Nanobody design against a bacterial gamma-glutamylcyclotransferase AIG2-like domain-containing protein

Target sequence: MNTELLFSYGTLRLPEVQRNTFGRELDGRPDAIIGYDLDYVTITDPEVVALSGSDRHPILRPSAAPDAAVSGTVFAISTAELAAADDYEVDAYRRISVPLRSGARAWVYVFAE

Starting nanobody sequence: QVQLQESGGGLVQPGGSLRLSCSASGSIFRHAIMGWYRQALGKQRELVANIFTYGSTDYIDSVKGRFTISRDNAKNMVYLQMNSLKPEDTAVYFCNAERWILASPEGPAQYWGQGTQVTVSS

Structure prediction before any mutation:
Amino acid sequence: MNTELLFSYGTLRLPEVQRNTFGRELDGRPDAIIGYDLDYVTITDPEVVALSGSDRHPILRPSAAPDAAVSGTVFAISTAELAAADDYEVDAYRRISVPLRSGARAWVYVFAE
Amino acid sequence: QVQLQESGGGLVQPGGSLRLSCSASGSIFRHAIMGWYRQALGKQRELVANIFTYGSTDYIDSVKGRFTISRDNAKNMVYLQMNSLKPEDTAVYFCNAERWILASPEGPAQYWGQGTQVTVSS
């Protein structure tokens, strides 16, 4: 069984987004990314803005603060579903592996740069 | 440049049919939830139907059984077949694309056409 963990602090938590990305609704659990703060950057490249519909993009920044965490939801998905999410997400974002408060590691999408 | 373009509106008698078409750029259409909204004079714009990338659909109750949304992913087209038209269906119909960014904590990027008038008059 090929199970991947995908973490979302964003719209993937919405059933509508899940239906559109995966063709099904997902079961999620609350969790948090540890050791990071969530920040936003402004990107004005017209191609990036046109593809994403925004000039504001989330980025995760490592944080030494002892209680640094980013709350969200983790989903168990198949390897094929992870590939579908990669195809869905715009190329300006990349997937990284992060530690969760629960002790697991999960994938999360962040703006590349 | 026009990103979504509707066509197929017009004047029709009650009980008649129309087929609306919407062309979209491939970059907008890919992975978008495509939809049709309508706005009657003096009213708020309301969803009529949407269609997901995997093909599932949602309709408002007042059009179920009469309207059918479909998409052609190879041609970047979405259609609304409207049958058994009633005067209350009179409105400007707008094509919509909702593009979600999985990483974003905010709502979708939304793209709208300019609208096509549908008038159902006895």

The site included a helical stretch of the target carrying E16, R19 and N20, which faced the nanobody's CDR1 and CDR2. CDR3 reached between target T11 and the region around Y88, E89, Y93 and Y109. Residues are numbered sequentially along each chain, without an antibody numbering scheme. All structures and binding effects here were computed, and none was measured.

Round 1 made the CDR3 replacements A103I and S104D. A103 had rested against target Y93 and Y109, with its backbone hydrogen-bonded to E89, while S104 had paired backbones with target T11. Predicted affinity decreased, and the starting design was kept. I103 still met the tyrosines, but both backbone bonds were gone and D104 only grazed the target. The larger side chains may have displaced the loop.

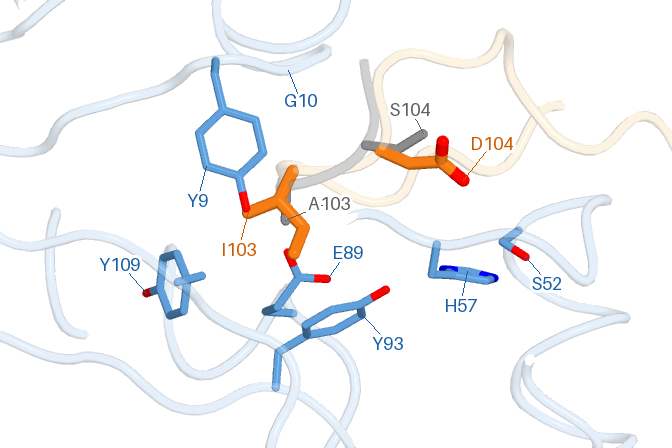
A103I and S104D near target E89, Y93 and Y109, with old side chains gray, new ones orange and target residues blue. Only one of the repeated predictions is pictured each time, with dashes for its possible hydrogen bonds; the text follows the consensus of the predictions, so the two can differ.

Round 2 tested T53G in CDR2, where the threonine had lain against target N20 and hydrogen-bonded to both its side chain and backbone. The variant was predicted to bind more weakly and was dropped. Only the bond from the glycine's backbone remained, suggesting that a side chain here helps hold N20.

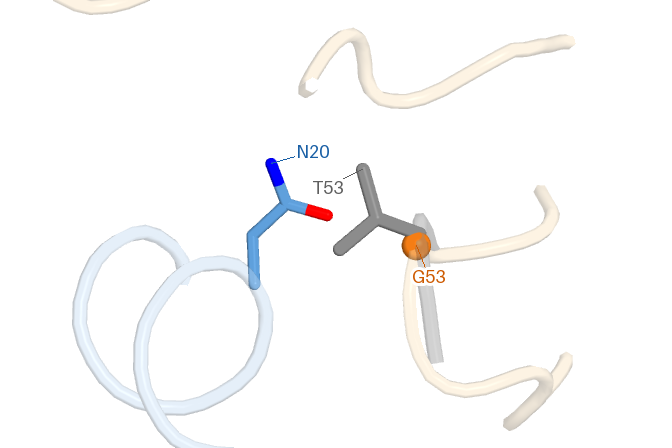
T53G beside target N20.

Round 3 combined S56D in CDR2 with W100Y in CDR3. S56 had hydrogen-bonded to target R19, and W100 had covered target T11, L14, E16 and V17. The pair came out ahead in the prediction and was carried forward. Y100 formed hydrogen bonds with target V17, N20, T21 and Y88, while D56 made little contact with R19 in this model. Either the ring's new hydroxyl or the negative charge near R19 could have helped.

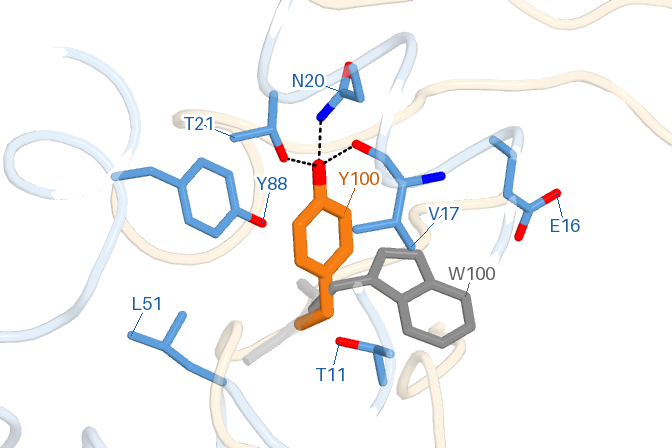
W100Y among target V17, N20, T21 and Y88.

Round 4 introduced Y54D and D56V in CDR2. Y54 had lain along target N20 through G23 and hydrogen-bonded to the T21 backbone, and D56 had sat at the edge of target R19. Predicted affinity decreased sharply, and the pair was discarded. The variant could not be placed reliably on the target, so blaming the lost ring or the relocated charge would be a guess.

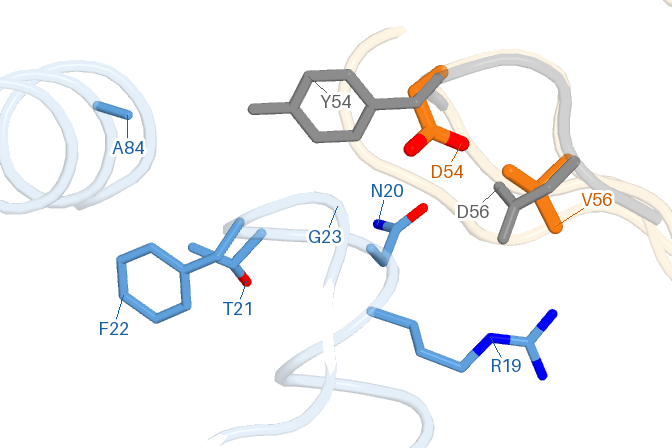
Y54D and D56V laid onto the earlier design's pose, near target R19, N20, T21 and F22.

Round 5 paired S27D in CDR1 with T53Q. S27 had only brushed target L51, and T53 had hydrogen-bonded to target N20. Together they were predicted to strengthen binding, giving a new best design so far. Q53 lay against N20 and bonded to its backbone, while D27 found no lasting partner and the nanobody's Y54 lost some packing. Glutamine's longer polar side chain may suit N20, though its effect was not separated from that of D27.

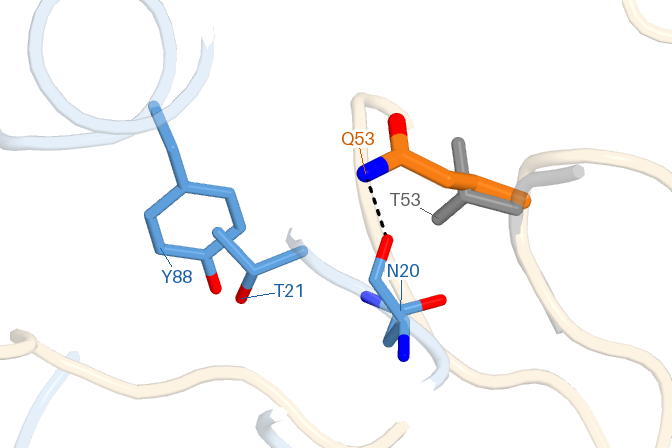
T53Q with target N20, T21 and Y88.

Round 6 tried Y54L, replacing a tyrosine that had hydrogen-bonded to the backbone of target T21. Predicted affinity was essentially unchanged, and the tyrosine stayed. L54 only skimmed target N20, F22 and G23, while the nanobody's L102 gained a backbone bond to target L12. The tyrosine's bond appeared dispensable in this setting.

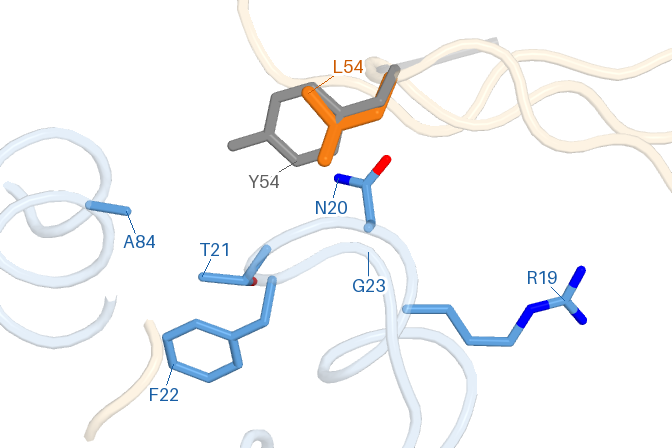
Y54L near target N20, T21, F22 and G23.

Round 7 made the CDR1 replacement H31W. The histidine had leaned on target Y88, with its backbone bonded to target N20. This was predicted to diminish binding and was not kept. W31 preserved those contacts and reached target D87, but the nanobody's Y100 lost its bonds to target V17, N20 and T21. The bulkier ring may have crowded the space near Y88.

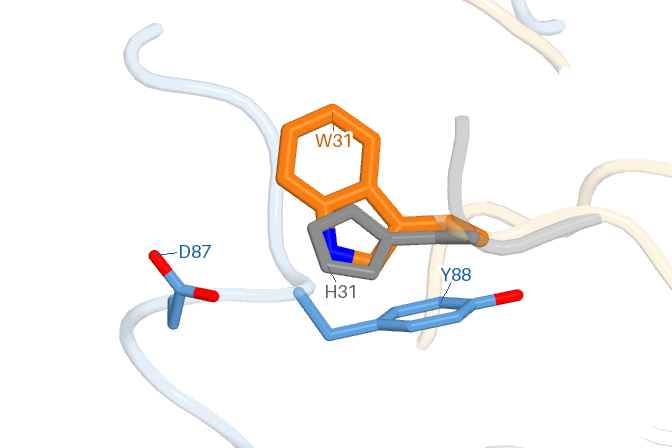
H31W beside target D87 and Y88.

Round 8 combined D58T in CDR2 with Y100V. D58 had formed a salt bridge with target R19, and Y100 had contacted target T11, V17, N20, T21 and Y88, largely through hydrogen bonds. The variant came out far behind in the prediction and was set aside. T58 had no stable contact, and V100 retained only packing against V17 and Y88. Losing the charge pair and shrinking the ring could each have been costly.

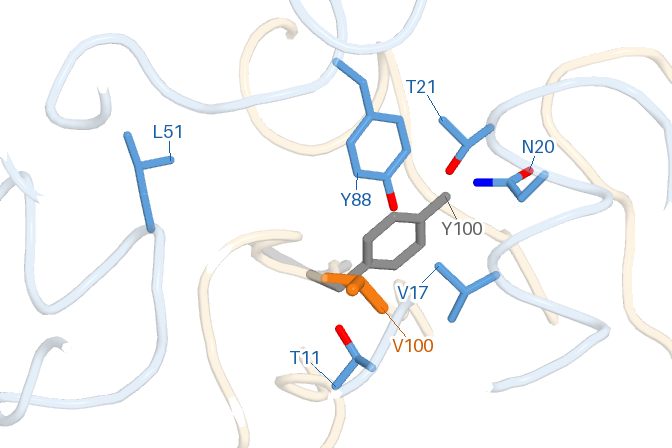
Y100V among target V17, N20, T21 and Y88.

Round 9 changed neighbors in CDR3 with L102V and A103Y. L102 had nestled among target L12, T21, A85, Y88 and E89, and A103 against target Y93 and Y109, with both backbones bonded to E89. Binding was predicted to weaken, so neither was retained. V102 bonded to the backbones of target T11 and L12, and Y103 to that of A85, but the bonds to E89 disappeared. Moving bulk from one position to the next probably reseated the loop less favorably.

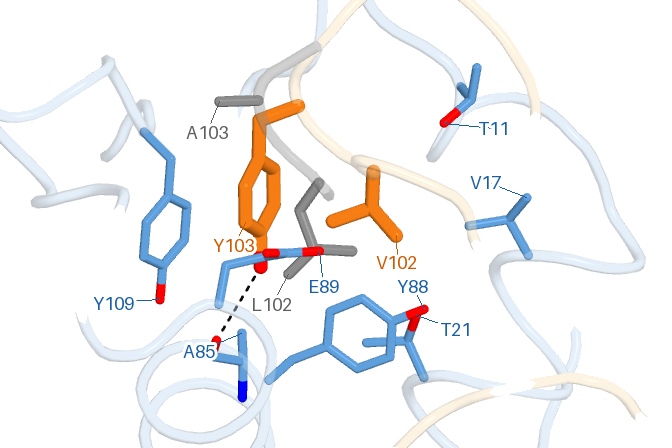
L102V and A103Y near target T11, A85, Y88, E89 and Y109.

Round 10 tested D56Y with L102F. In the best design so far, D56 was now modelled in a salt bridge with target R19, and L102 occupied the pocket by target L12, A85 and Y88. The variant was predicted to bind much more weakly and was dropped. F102 reached further, to target V17 and Y109, but Y56 left R19 and the nanobody's D58 lost its salt bridge too. The lost charge pairing, an overfilled pocket or both may have been responsible.

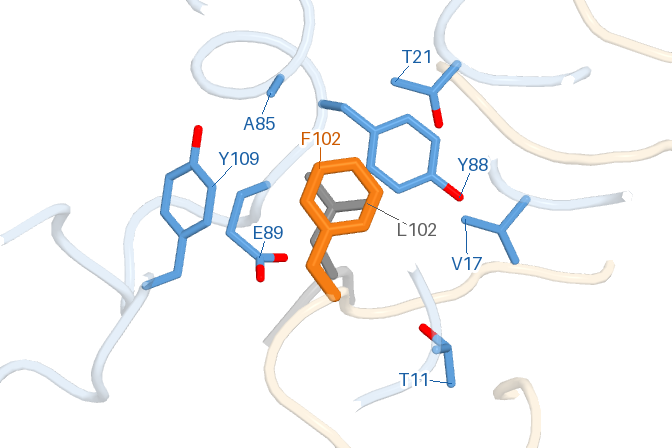
L102F among target V17, A85, Y88, E89 and Y109.

Round 11 made the CDR3 replacement E98R, at a glutamate that had sat close to the likewise negative target E16. Predicted affinity increased, and the variant became the best design so far. R98 formed a salt bridge with E16, and turning repulsion into attraction was the likely benefit. The nanobody's H31 also gained bonds to target D87. Y100 gave up its bonds to target V17, N20 and T21, so these were apparently not essential.

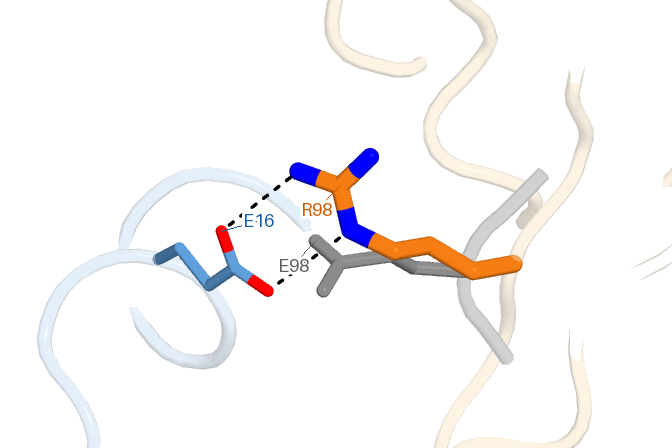
E98R beside target E16.

Round 12 introduced I33Y in CDR1 and R99W in CDR3. I33 had rested on target E16 and N20, while R99 had touched target L51 and bonded to the Y88 backbone. The pair came out behind in the prediction and was not adopted. Y33 added a hydrogen bond to E16, but W99 kept only the L51 contact, and the nanobody's R30 and H31 lost their polar links to target D87. Those losses plausibly outweighed the gain.

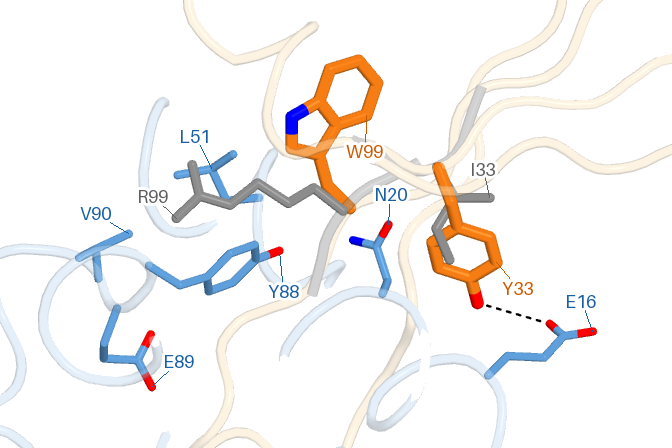
I33Y and R99W with target E16, N20, L51 and Y88.

Round 13 combined Y100K and A103L. Y100 had by then settled over target T11, L14, E16 and V17, bonding to E16 and Y88, and A103 still sat by target E89, Y93 and Y109. The replacements were predicted to diminish binding greatly and were discarded. No trustworthy bound arrangement emerged. Lysine may have been a poor cover for that partly nonpolar surface, or leucine too large for the alanine's place.

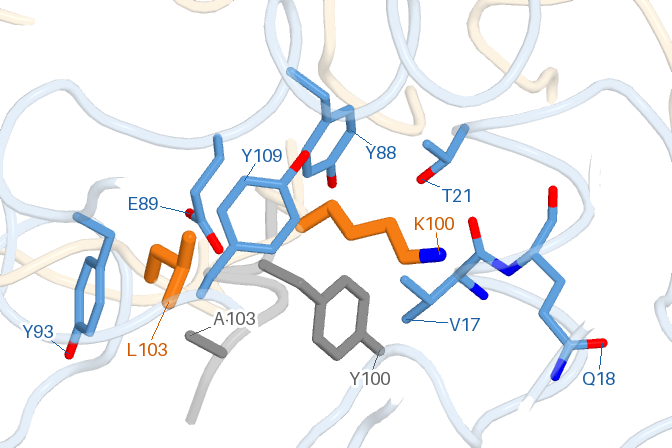
Y100K and A103L laid onto the earlier design's pose, near target V17, Y88, E89, Y93 and Y109.

Round 14 paired F52R in CDR2 with A103F. The nanobody's F52 had spanned target E16, R19 and N20, and A103 had its usual contacts with target E89, Y93 and Y109. Predicted affinity decreased steeply, leaving the best design so far unchanged. R52 put a positive charge beside target R19, and the nanobody's D58 lost its salt bridge there. F103 reached target L6, S8 and L12 but lost the E89 bond. Both repulsion and excess bulk were plausible causes.

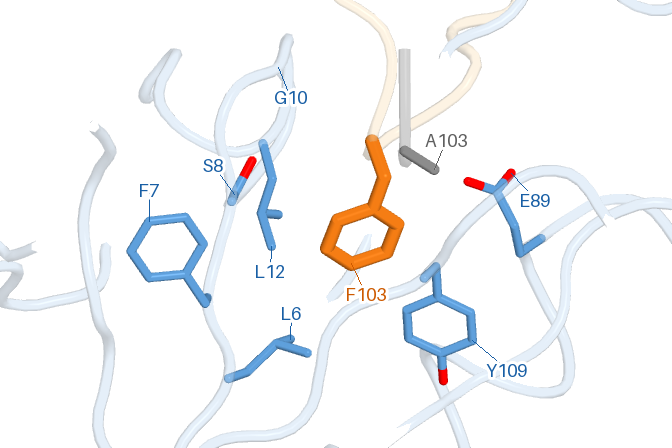
A103F near target L6, S8, L12, E89 and Y109.

Round 15 tried A32N in CDR1, where the alanine had made only marginal contact with target N20. The replacement was predicted to weaken binding and was left out. N32 was just as marginal, so its own contacts did not explain the result. The nanobody's P105, E106 and A109 lost packing against the target, which may indicate an indirect effect on CDR3.

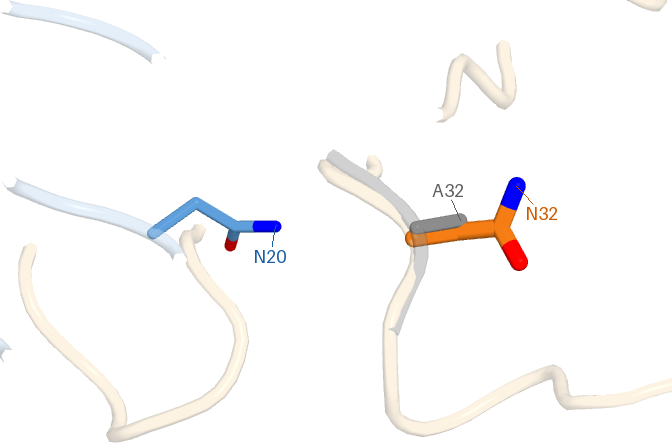
A32N near target N20.

Round 16 tested L102Y alone. The leucine had fitted against target L12, A85, Y88 and E89, with backbone bonds to T11, L12 and E89. The variant was predicted to bind far more weakly and was rejected. Y102 touched more of the target and hydrogen-bonded to T21, yet the backbone bond to L12 was lost, as was the contact of the nanobody's I101 with target V48. The ring probably shifted the loop in a pocket better suited to leucine.

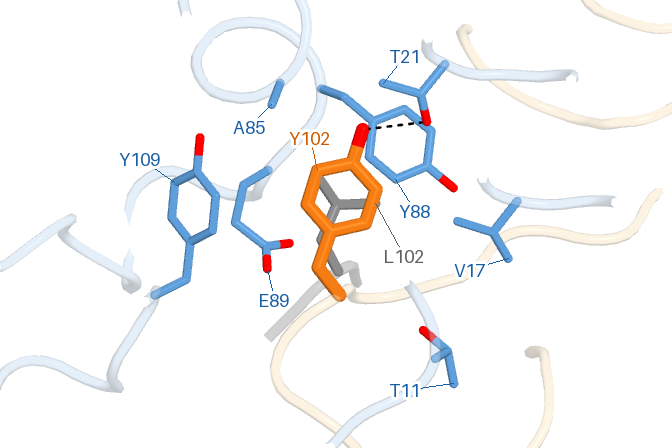
L102Y among target V17, T21, A85, Y88, E89 and Y109.

The best design overall came from round 11 and carried S27D, T53Q, S56D, E98R and W100Y. It was predicted to bind much more tightly than the starting nanobody, with a confidently modelled interface.

Final nanobody sequence: QVQLQESGGGLVQPGGSLRLSCSASGDIFRHAIMGWYRQALGKQRELVANIFQYGDTDYIDSVKGRFTISRDNAKNMVYLQMNSLKPEDTAVYFCNARRYILASPEGPAQYWGQGTQVTVSS

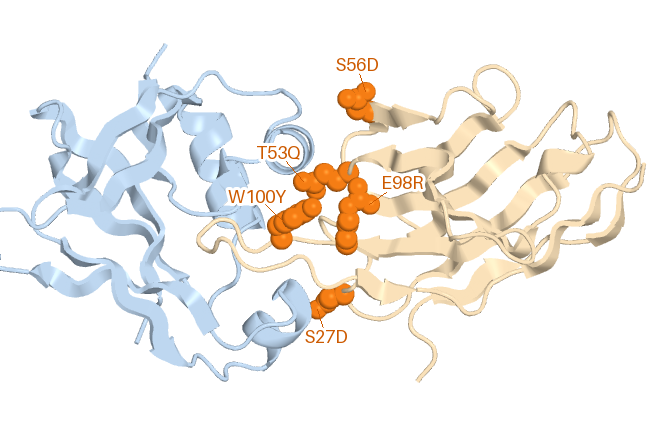
The final complex, with the target pale blue, the nanobody pale orange and side chains that differ from the start as orange spheres.

For this target, the predictions favor matching the charges around the site. The clearest case was arginine at nanobody position 98, facing target E16. The best design also set D56 and D58 against target R19, and R30 and H31 against target D87. Target N20 was best served by a polar side chain at 53, glutamine or threonine, with I33 and F52 alongside. Position 54 tolerated leucine as well as tyrosine.

In CDR3, the predictions favor an aromatic residue at 100, with tyrosine in the best design, followed by I101, leucine at 102 and small residues at 103 and 104. This stretch carried the backbone bonds to target T11, L12 and E89. The predictions argue against tyrosine at 102, tryptophan at 31, asparagine at 32 and glycine at 53. Larger side chains at 103, phenylalanine at 102, positive charge near target R19 and removal of the aspartates facing it also look unfavorable, although each was tested only alongside another replacement.